# Shaping a nanobody against the penicillinase repressor

The target is the penicillinase repressor from Bacillota, or possibly one domain of it: MEPEINLTNADWRLMDIVWDHEPIESPELCHIAEQKLGWKRTTTYTVLKRLCEKGYLVSELSVVTSLIARREAGRKEGSQLVNRGFKGSLPAFIAAFLEGGDLSSSEAAQIEKLLQEYRER

The starting binder is a 119-residue nanobody: QVKLQESGGGLVQPGESLTLSCAVSVRDGSIYLMGWYRQAPGKQREMVASIKNDGKIKYLDSVKGRFTVSRDNTKNTVKLQMNSLKPEDTAIYYCNALVFLGGRYHYYWGQGTQVTVSS

The site combines target helix residues (Trp19, His21, Glu28), a loop from Glu22 to Glu25, and the strands and loops from Val58 to Leu67. Initially, the nanobody's CDR2 faces target His21 to Pro23, CDR1 reaches Ser66, and CDR3 lies along Val58, Glu60, Val63, Thr65 and Leu67, with framework residues adding support.

Numbering is sequential along each chain, not by an antibody scheme, and all mutations are in the binder. Every structure and every gain or loss in binding is computed, not measured.

## 1. What does Phe100→Tyr do in CDR3?

Result: Computed binding is about the same. Neither ring makes lasting contact with the target, so the added hydroxyl has no evident partner. The starting design remains the current lead.

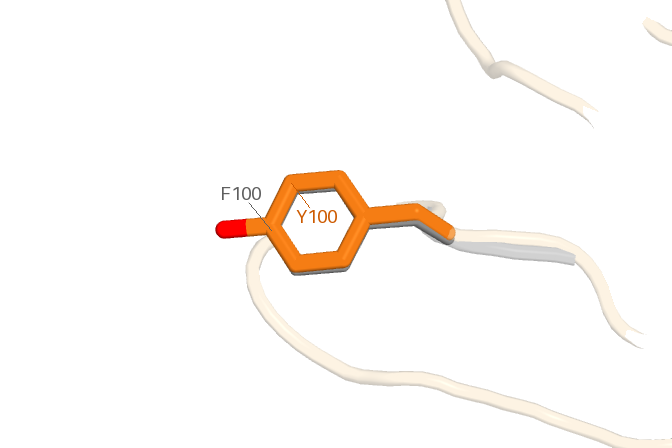
Phe100→Tyr, with the old binder overlaid on the new pose and no target residue near enough to draw; close-ups show old side chains in gray, new in orange and target residues in blue. In every panel, a dashed line is a polar contact in that particular model; the discussion ignores those that don't recur across predictions.

## 2. How does Tyr107→Asn fare in CDR3?

Result: The design is far less likely to bind, by the model, which cannot place it reliably. Tyr107 lies against target Glu60 and Val63 and hydrogen-bonds to Thr65. Small, polar asparagine probably cannot cover that surface, and the mutation is dropped.

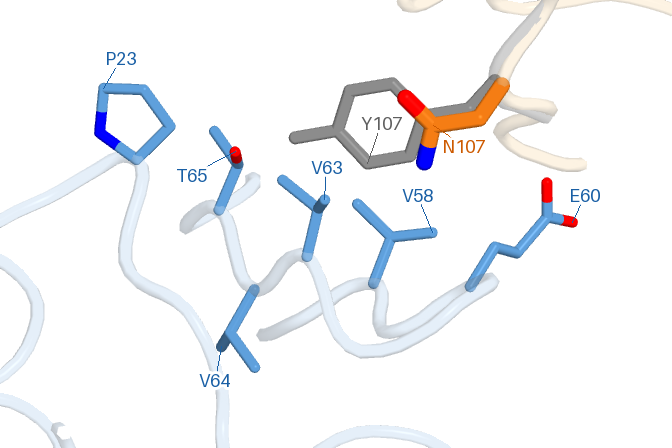
Tyr107→Asn, overlaid on the earlier pose, near target Glu60, Val63 and Thr65.

## 3. What happens with Ser50→Leu in CDR2?

Result: Predicted affinity is higher. Serine touches target Pro23, while leucine reaches Val63 as well, plausibly joining the two in a nonpolar patch.

The pose shifts too. Binder Tyr37 meets target Leu61, binder Met47 meets Val63, and binder Lys52 hydrogen-bonds to Thr65. In exchange, binder Arg45 loses its bonds to target Glu25 and Leu61, and binder Lys58 its hydrogen bond to His21. This design becomes the current lead.

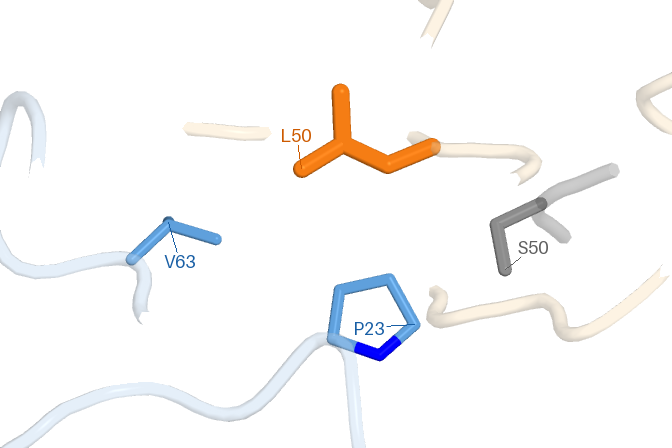
Ser50→Leu beside target Pro23 and Val63.

## 4. What about Leu33→Phe in CDR1?

Result: Computed binding goes down sharply, and no dependable pose emerges. Leu33 only grazes target Pro23 and Thr65, so lost contacts hardly explain it. A rigid ring may not fit there, and leucine stays.

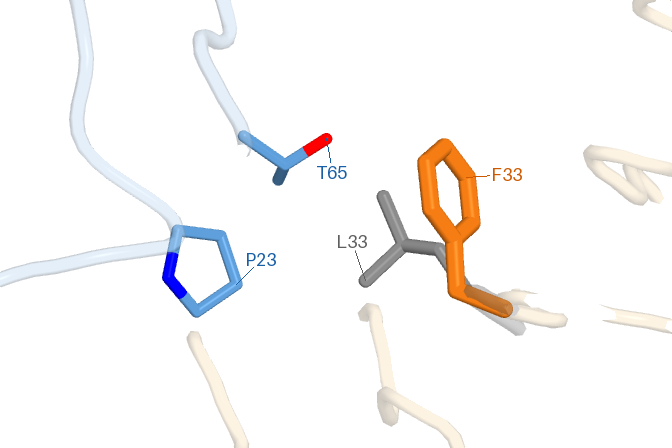
Leu33→Phe beside target Pro23 and Thr65.

## 5. Does Lys58→Arg matter in CDR2?

Result: Predicted affinity is essentially unchanged. Both positive side chains rest against target Pro23 and form a salt bridge with Glu28. Arginine adds hydrogen bonds to the backbone of target His21 and Pro23, but they bring no clear benefit, so the current lead keeps lysine.

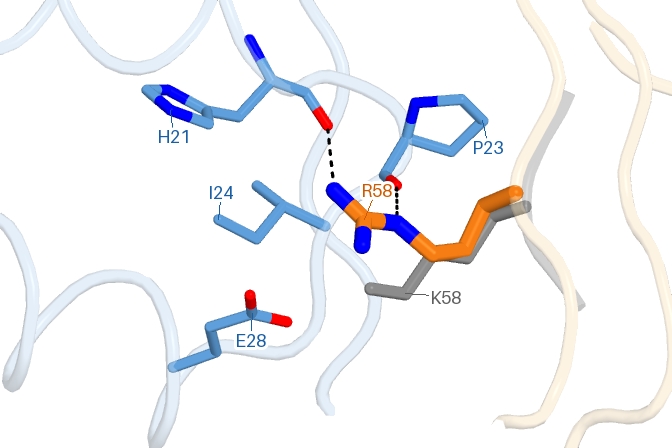
Lys58→Arg among target His21, Pro23, Ile24 and Glu28.

## 6. What comes of Lys52→Tyr + Lys58→Asn?

Result: Predicted affinity is much lower, and the model settles on no pose. In the current lead, these CDR2 lysines pair with target Glu22 and Glu28 respectively, and Lys52 also hydrogen-bonds to Thr65 and Ser66. Removing positive charge opposite an acidic surface is a likely cause, though the mutations cannot be judged separately. Neither is kept.

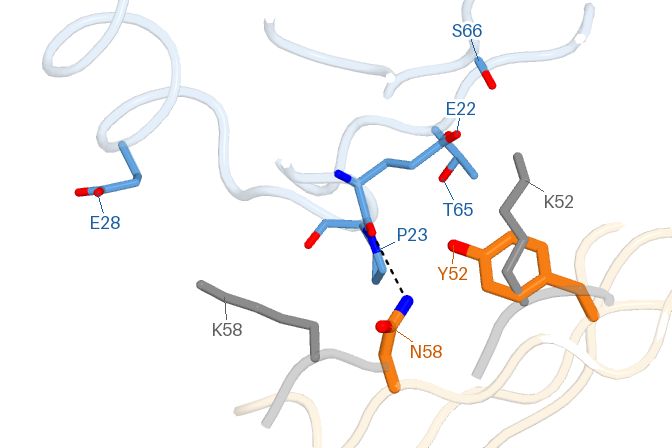
Lys52→Tyr + Lys58→Asn near target Glu22, Pro23, Glu28, Thr65 and Ser66.

## 7. How does CDR2 respond to Leu50→Phe + Ile57→Phe?

Result: By the model, binding is far less likely, with no trustworthy pose. Leu50 nestles against target Pro23 and Val63, while Ile57 just brushes Pro23. Either ring, or both, could crowd the area, and the pair is discarded.

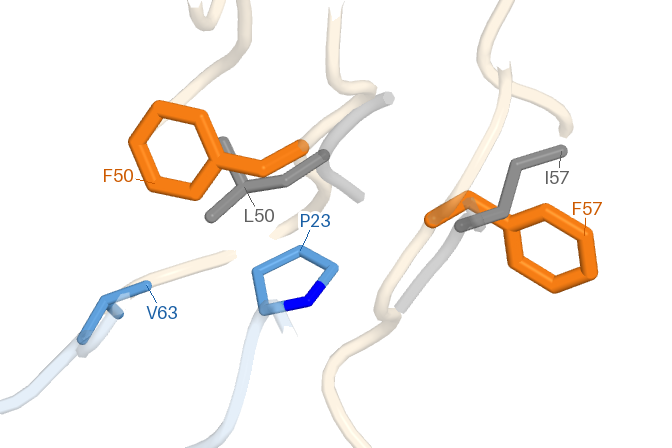
Leu50→Phe + Ile57→Phe near target Pro23 and Val63.

## 8. And Leu50→Pro + Tyr105→Trp?

Result: Computed binding goes down steeply, leaving the pose uncertain. Proline could distort the binder's backbone and fall short of target Val63. In CDR3, tryptophan may be too bulky where tyrosine meets target Leu67. Neither effect is isolated, and the current lead stands.

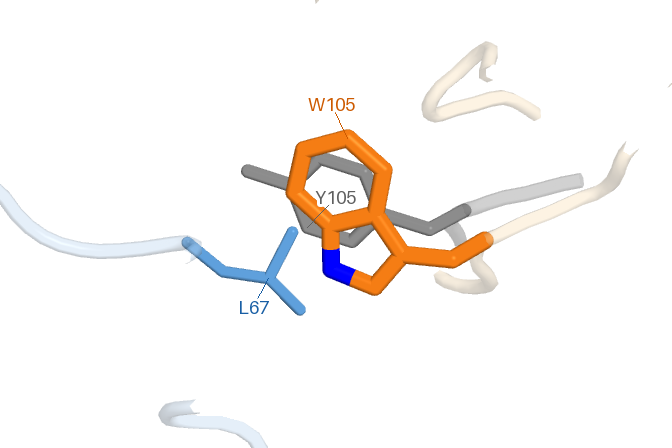
Tyr105→Trp, overlaid on the earlier pose, beside target Leu67.

## 9. What is the effect of Leu33→Tyr?

Result: Predicted affinity is far lower, without a reliable pose. Tyrosine fares like phenylalanine despite its hydroxyl, suggesting that the space by target Pro23 and Thr65 does not suit a ring. Leu33 is retained.

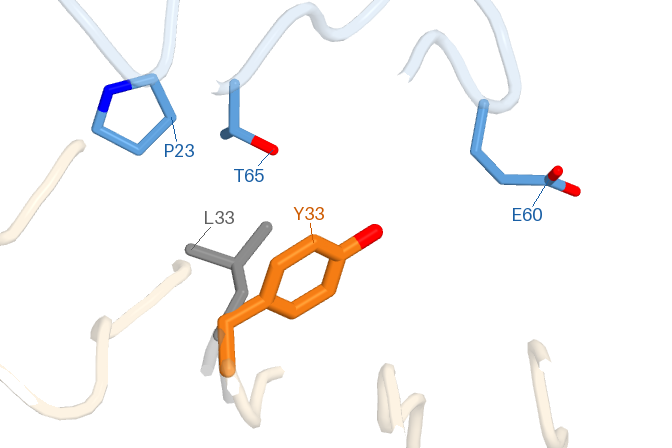
Leu33→Tyr near target Pro23, Glu60 and Thr65.

## 10. How does Leu98→Asn play out in CDR3?

Result: The model finds binding much less likely and offers no convincing pose. Leu98 makes only glancing contact with target Val58, Thr65 and Leu67. These surroundings are largely nonpolar, so an amide might lose its water without finding hydrogen-bond partners. The mutation is set aside.

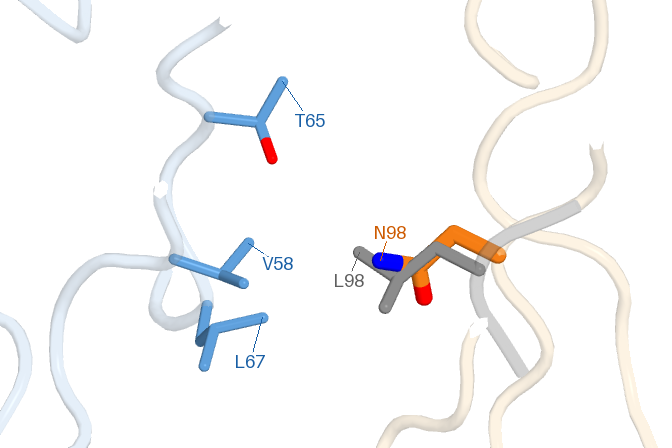
Leu98→Asn near target Val58, Thr65 and Leu67.

## 11. What follows from Leu33→Phe + Lys58→Asn?

Result: Computed binding goes down heavily, and the pose is unresolved. Asparagine cannot reproduce lysine's salt bridge to target Glu28, but Leu33→Phe causes a large drop by itself, so this says little about position 58. Both are dropped.

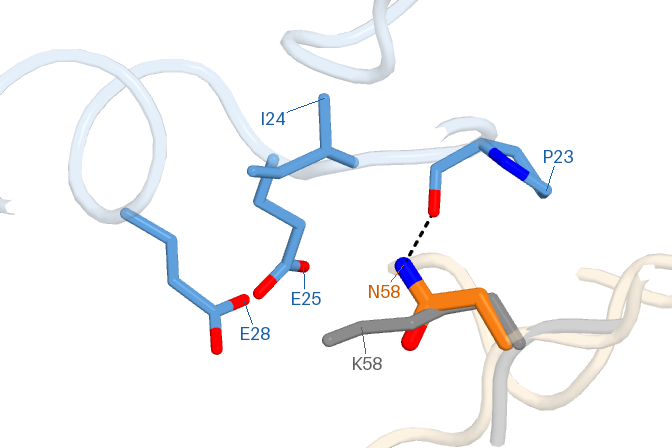
Lys58→Asn near target Pro23, Ile24, Glu25 and Glu28.

## 12. Where does Leu98→Tyr take the design?

Result: Predicted affinity is much lower, with no well-defined pose. Given the asparagine result, the spot by target Val58, Thr65 and Leu67 seems to need both leucine's moderate size and its nonpolar character. The current lead keeps Leu98.

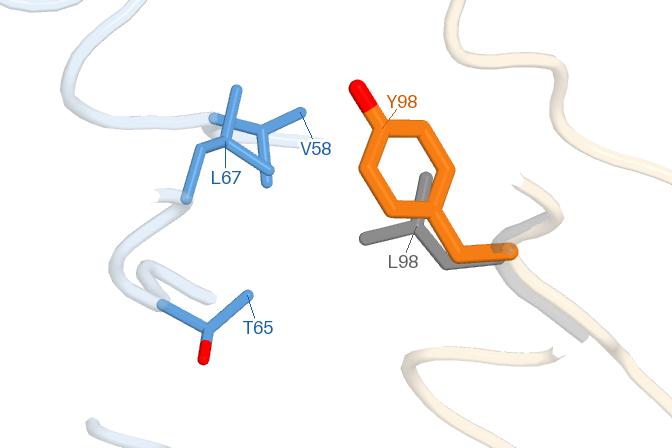
Leu98→Tyr near target Val58, Thr65 and Leu67.

## 13. What does Tyr107→Met do?

Result: Computed binding goes up. In the current lead, Tyr107 lies against target Val58 and Glu60, whereas methionine reaches Leu61 and Val63. A long, flexible, nonpolar chain may follow this surface better than a ring, while covering more than asparagine could.

Elsewhere, binder Leu33, Leu98 and Tyr105 settle against target Thr65, Glu60 and Val58 respectively, and framework Tyr37 and Met47 lose their contacts with target Leu61 and Val63. This is now the current lead.

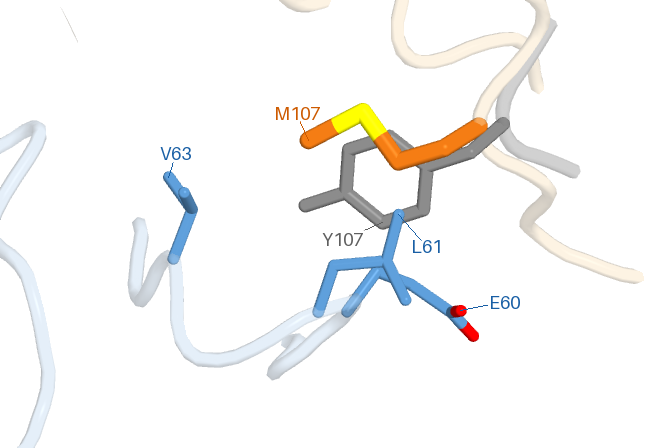
Tyr107→Met, with the old binder overlaid on the new pose, beside target Glu60, Leu61 and Val63.

## 14. How does Tyr32→Leu + Lys58→Arg compare?

Result: The design is more likely to bind, by the model. In CDR1, position 32 trades contact with target Leu67 for Thr65. Arg58 keeps the contact with target Pro23 and the salt bridge to Glu28, and adds Ile24. Binder Lys52 also gains contact with target Thr65 and a further hydrogen bond to Ser66.

Lys58→Arg alone was neutral in an earlier design, which hints at a role for Leu32 without isolating it. Both mutations enter the current lead.

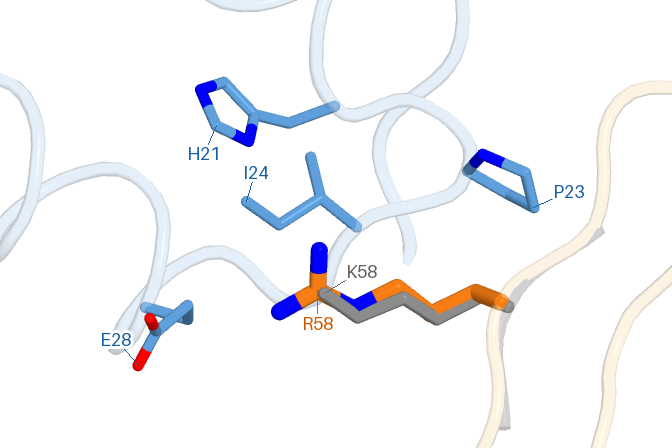
Lys58→Arg beside target His21, Pro23, Ile24 and Glu28.

## 15. What happens with Arg58→Gly?

Result: Predicted affinity is far lower. Glycine loses target Ile24 and the salt bridge to Glu28, scarcely reaches Pro23, and the pose shifts. Since lysine and arginine both serve here, length and positive charge probably matter. Arg58 stays.

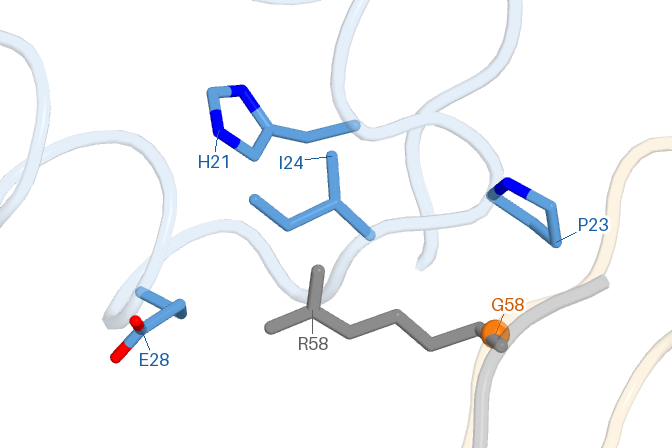
Arg58→Gly near target His21, Pro23, Ile24 and Glu28.

## 16. What about Lys52→Leu?

Result: Computed binding goes down. Leucine still touches target Glu22 and Thr65 and adds Pro23, but gives up the salt bridge to Glu22 and the hydrogen bonds to Thr65 and Ser66. Binder Leu33 also loses its hold on target Thr65. New hydrogen bonds from binder Arg58 to the target backbone apparently do not compensate, so lysine is kept.

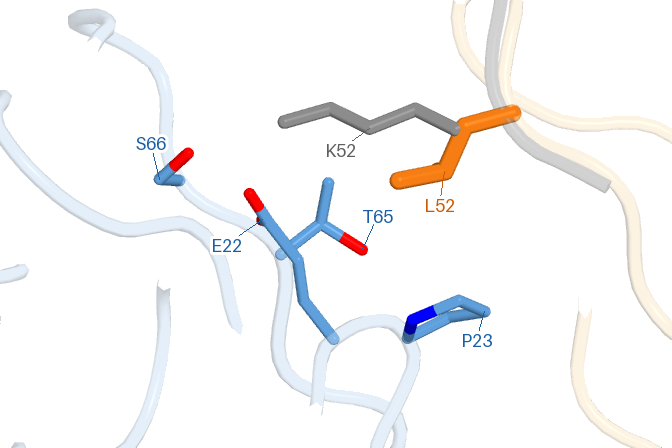
Lys52→Leu among target Glu22, Pro23, Thr65 and Ser66.

## 17. How does Leu32→Phe fare?

Result: Predicted affinity is lower. Phenylalanine keeps target Thr65 and adds Leu67, while binder Arg58 gains a hydrogen bond to the backbone of target His21. These contacts do not explain the decline, and the current lead keeps Leu32.

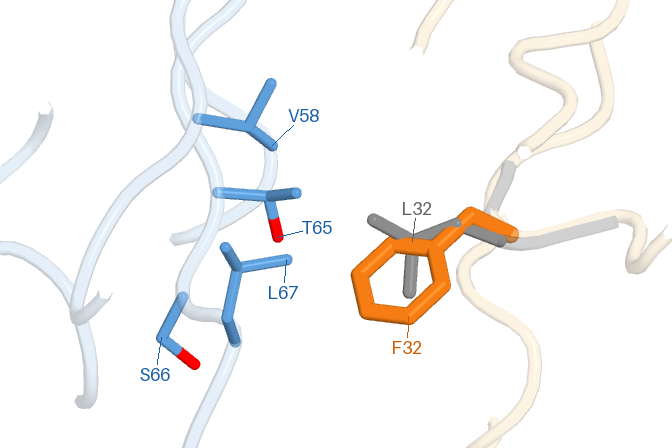
Leu32→Phe near target Val58, Thr65, Ser66 and Leu67.

## What this target wants from a binder

The best design comes from step 14 and carries Tyr32→Leu + Ser50→Leu + Lys58→Arg + Tyr107→Met. Its predicted affinity is far higher than the starting design's, and its interface is modelled with confidence.

Its sequence is: QVKLQESGGGLVQPGESLTLSCAVSVRDGSILLMGWYRQAPGKQREMVALIKNDGKIRYLDSVKGRFTVSRDNTKNTVKLQMNSLKPEDTAIYYCNALVFLGGRYHMYWGQGTQVTVSS

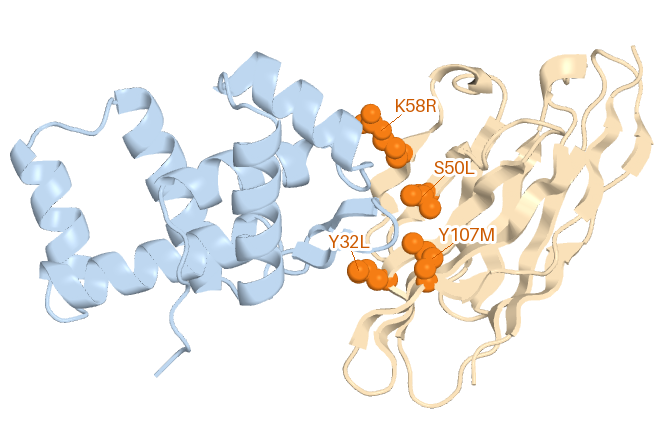
The final complex, with the target in pale blue, the binder in pale orange and side chains that differ from the start as orange spheres.

The predictions favor long, positive side chains in CDR2: Lys52 for target Glu22, Thr65 and Ser66, and arginine or lysine at 58 for target Glu28. Binder Lys56 also pairs with target Glu22, while binder Asp54 puts a like charge near it, though neither was varied.

The nonpolar contacts favor aliphatic binder side chains: Leu50 across target Pro23 and Val63, Leu32 and Leu33 by Thr65, Leu98 against Val58 and Glu60, and Met107 over Glu60, Leu61 and Val63. Binder Tyr105 and Trp109 complete the surface, at target Val58 and Leu67 and at Leu61 respectively.

The predictions argue against rings at binder positions 33 and 98, phenylalanine at 32, asparagine at 98 or 107, and replacing the charged side chains with leucine at 52 or glycine at 58.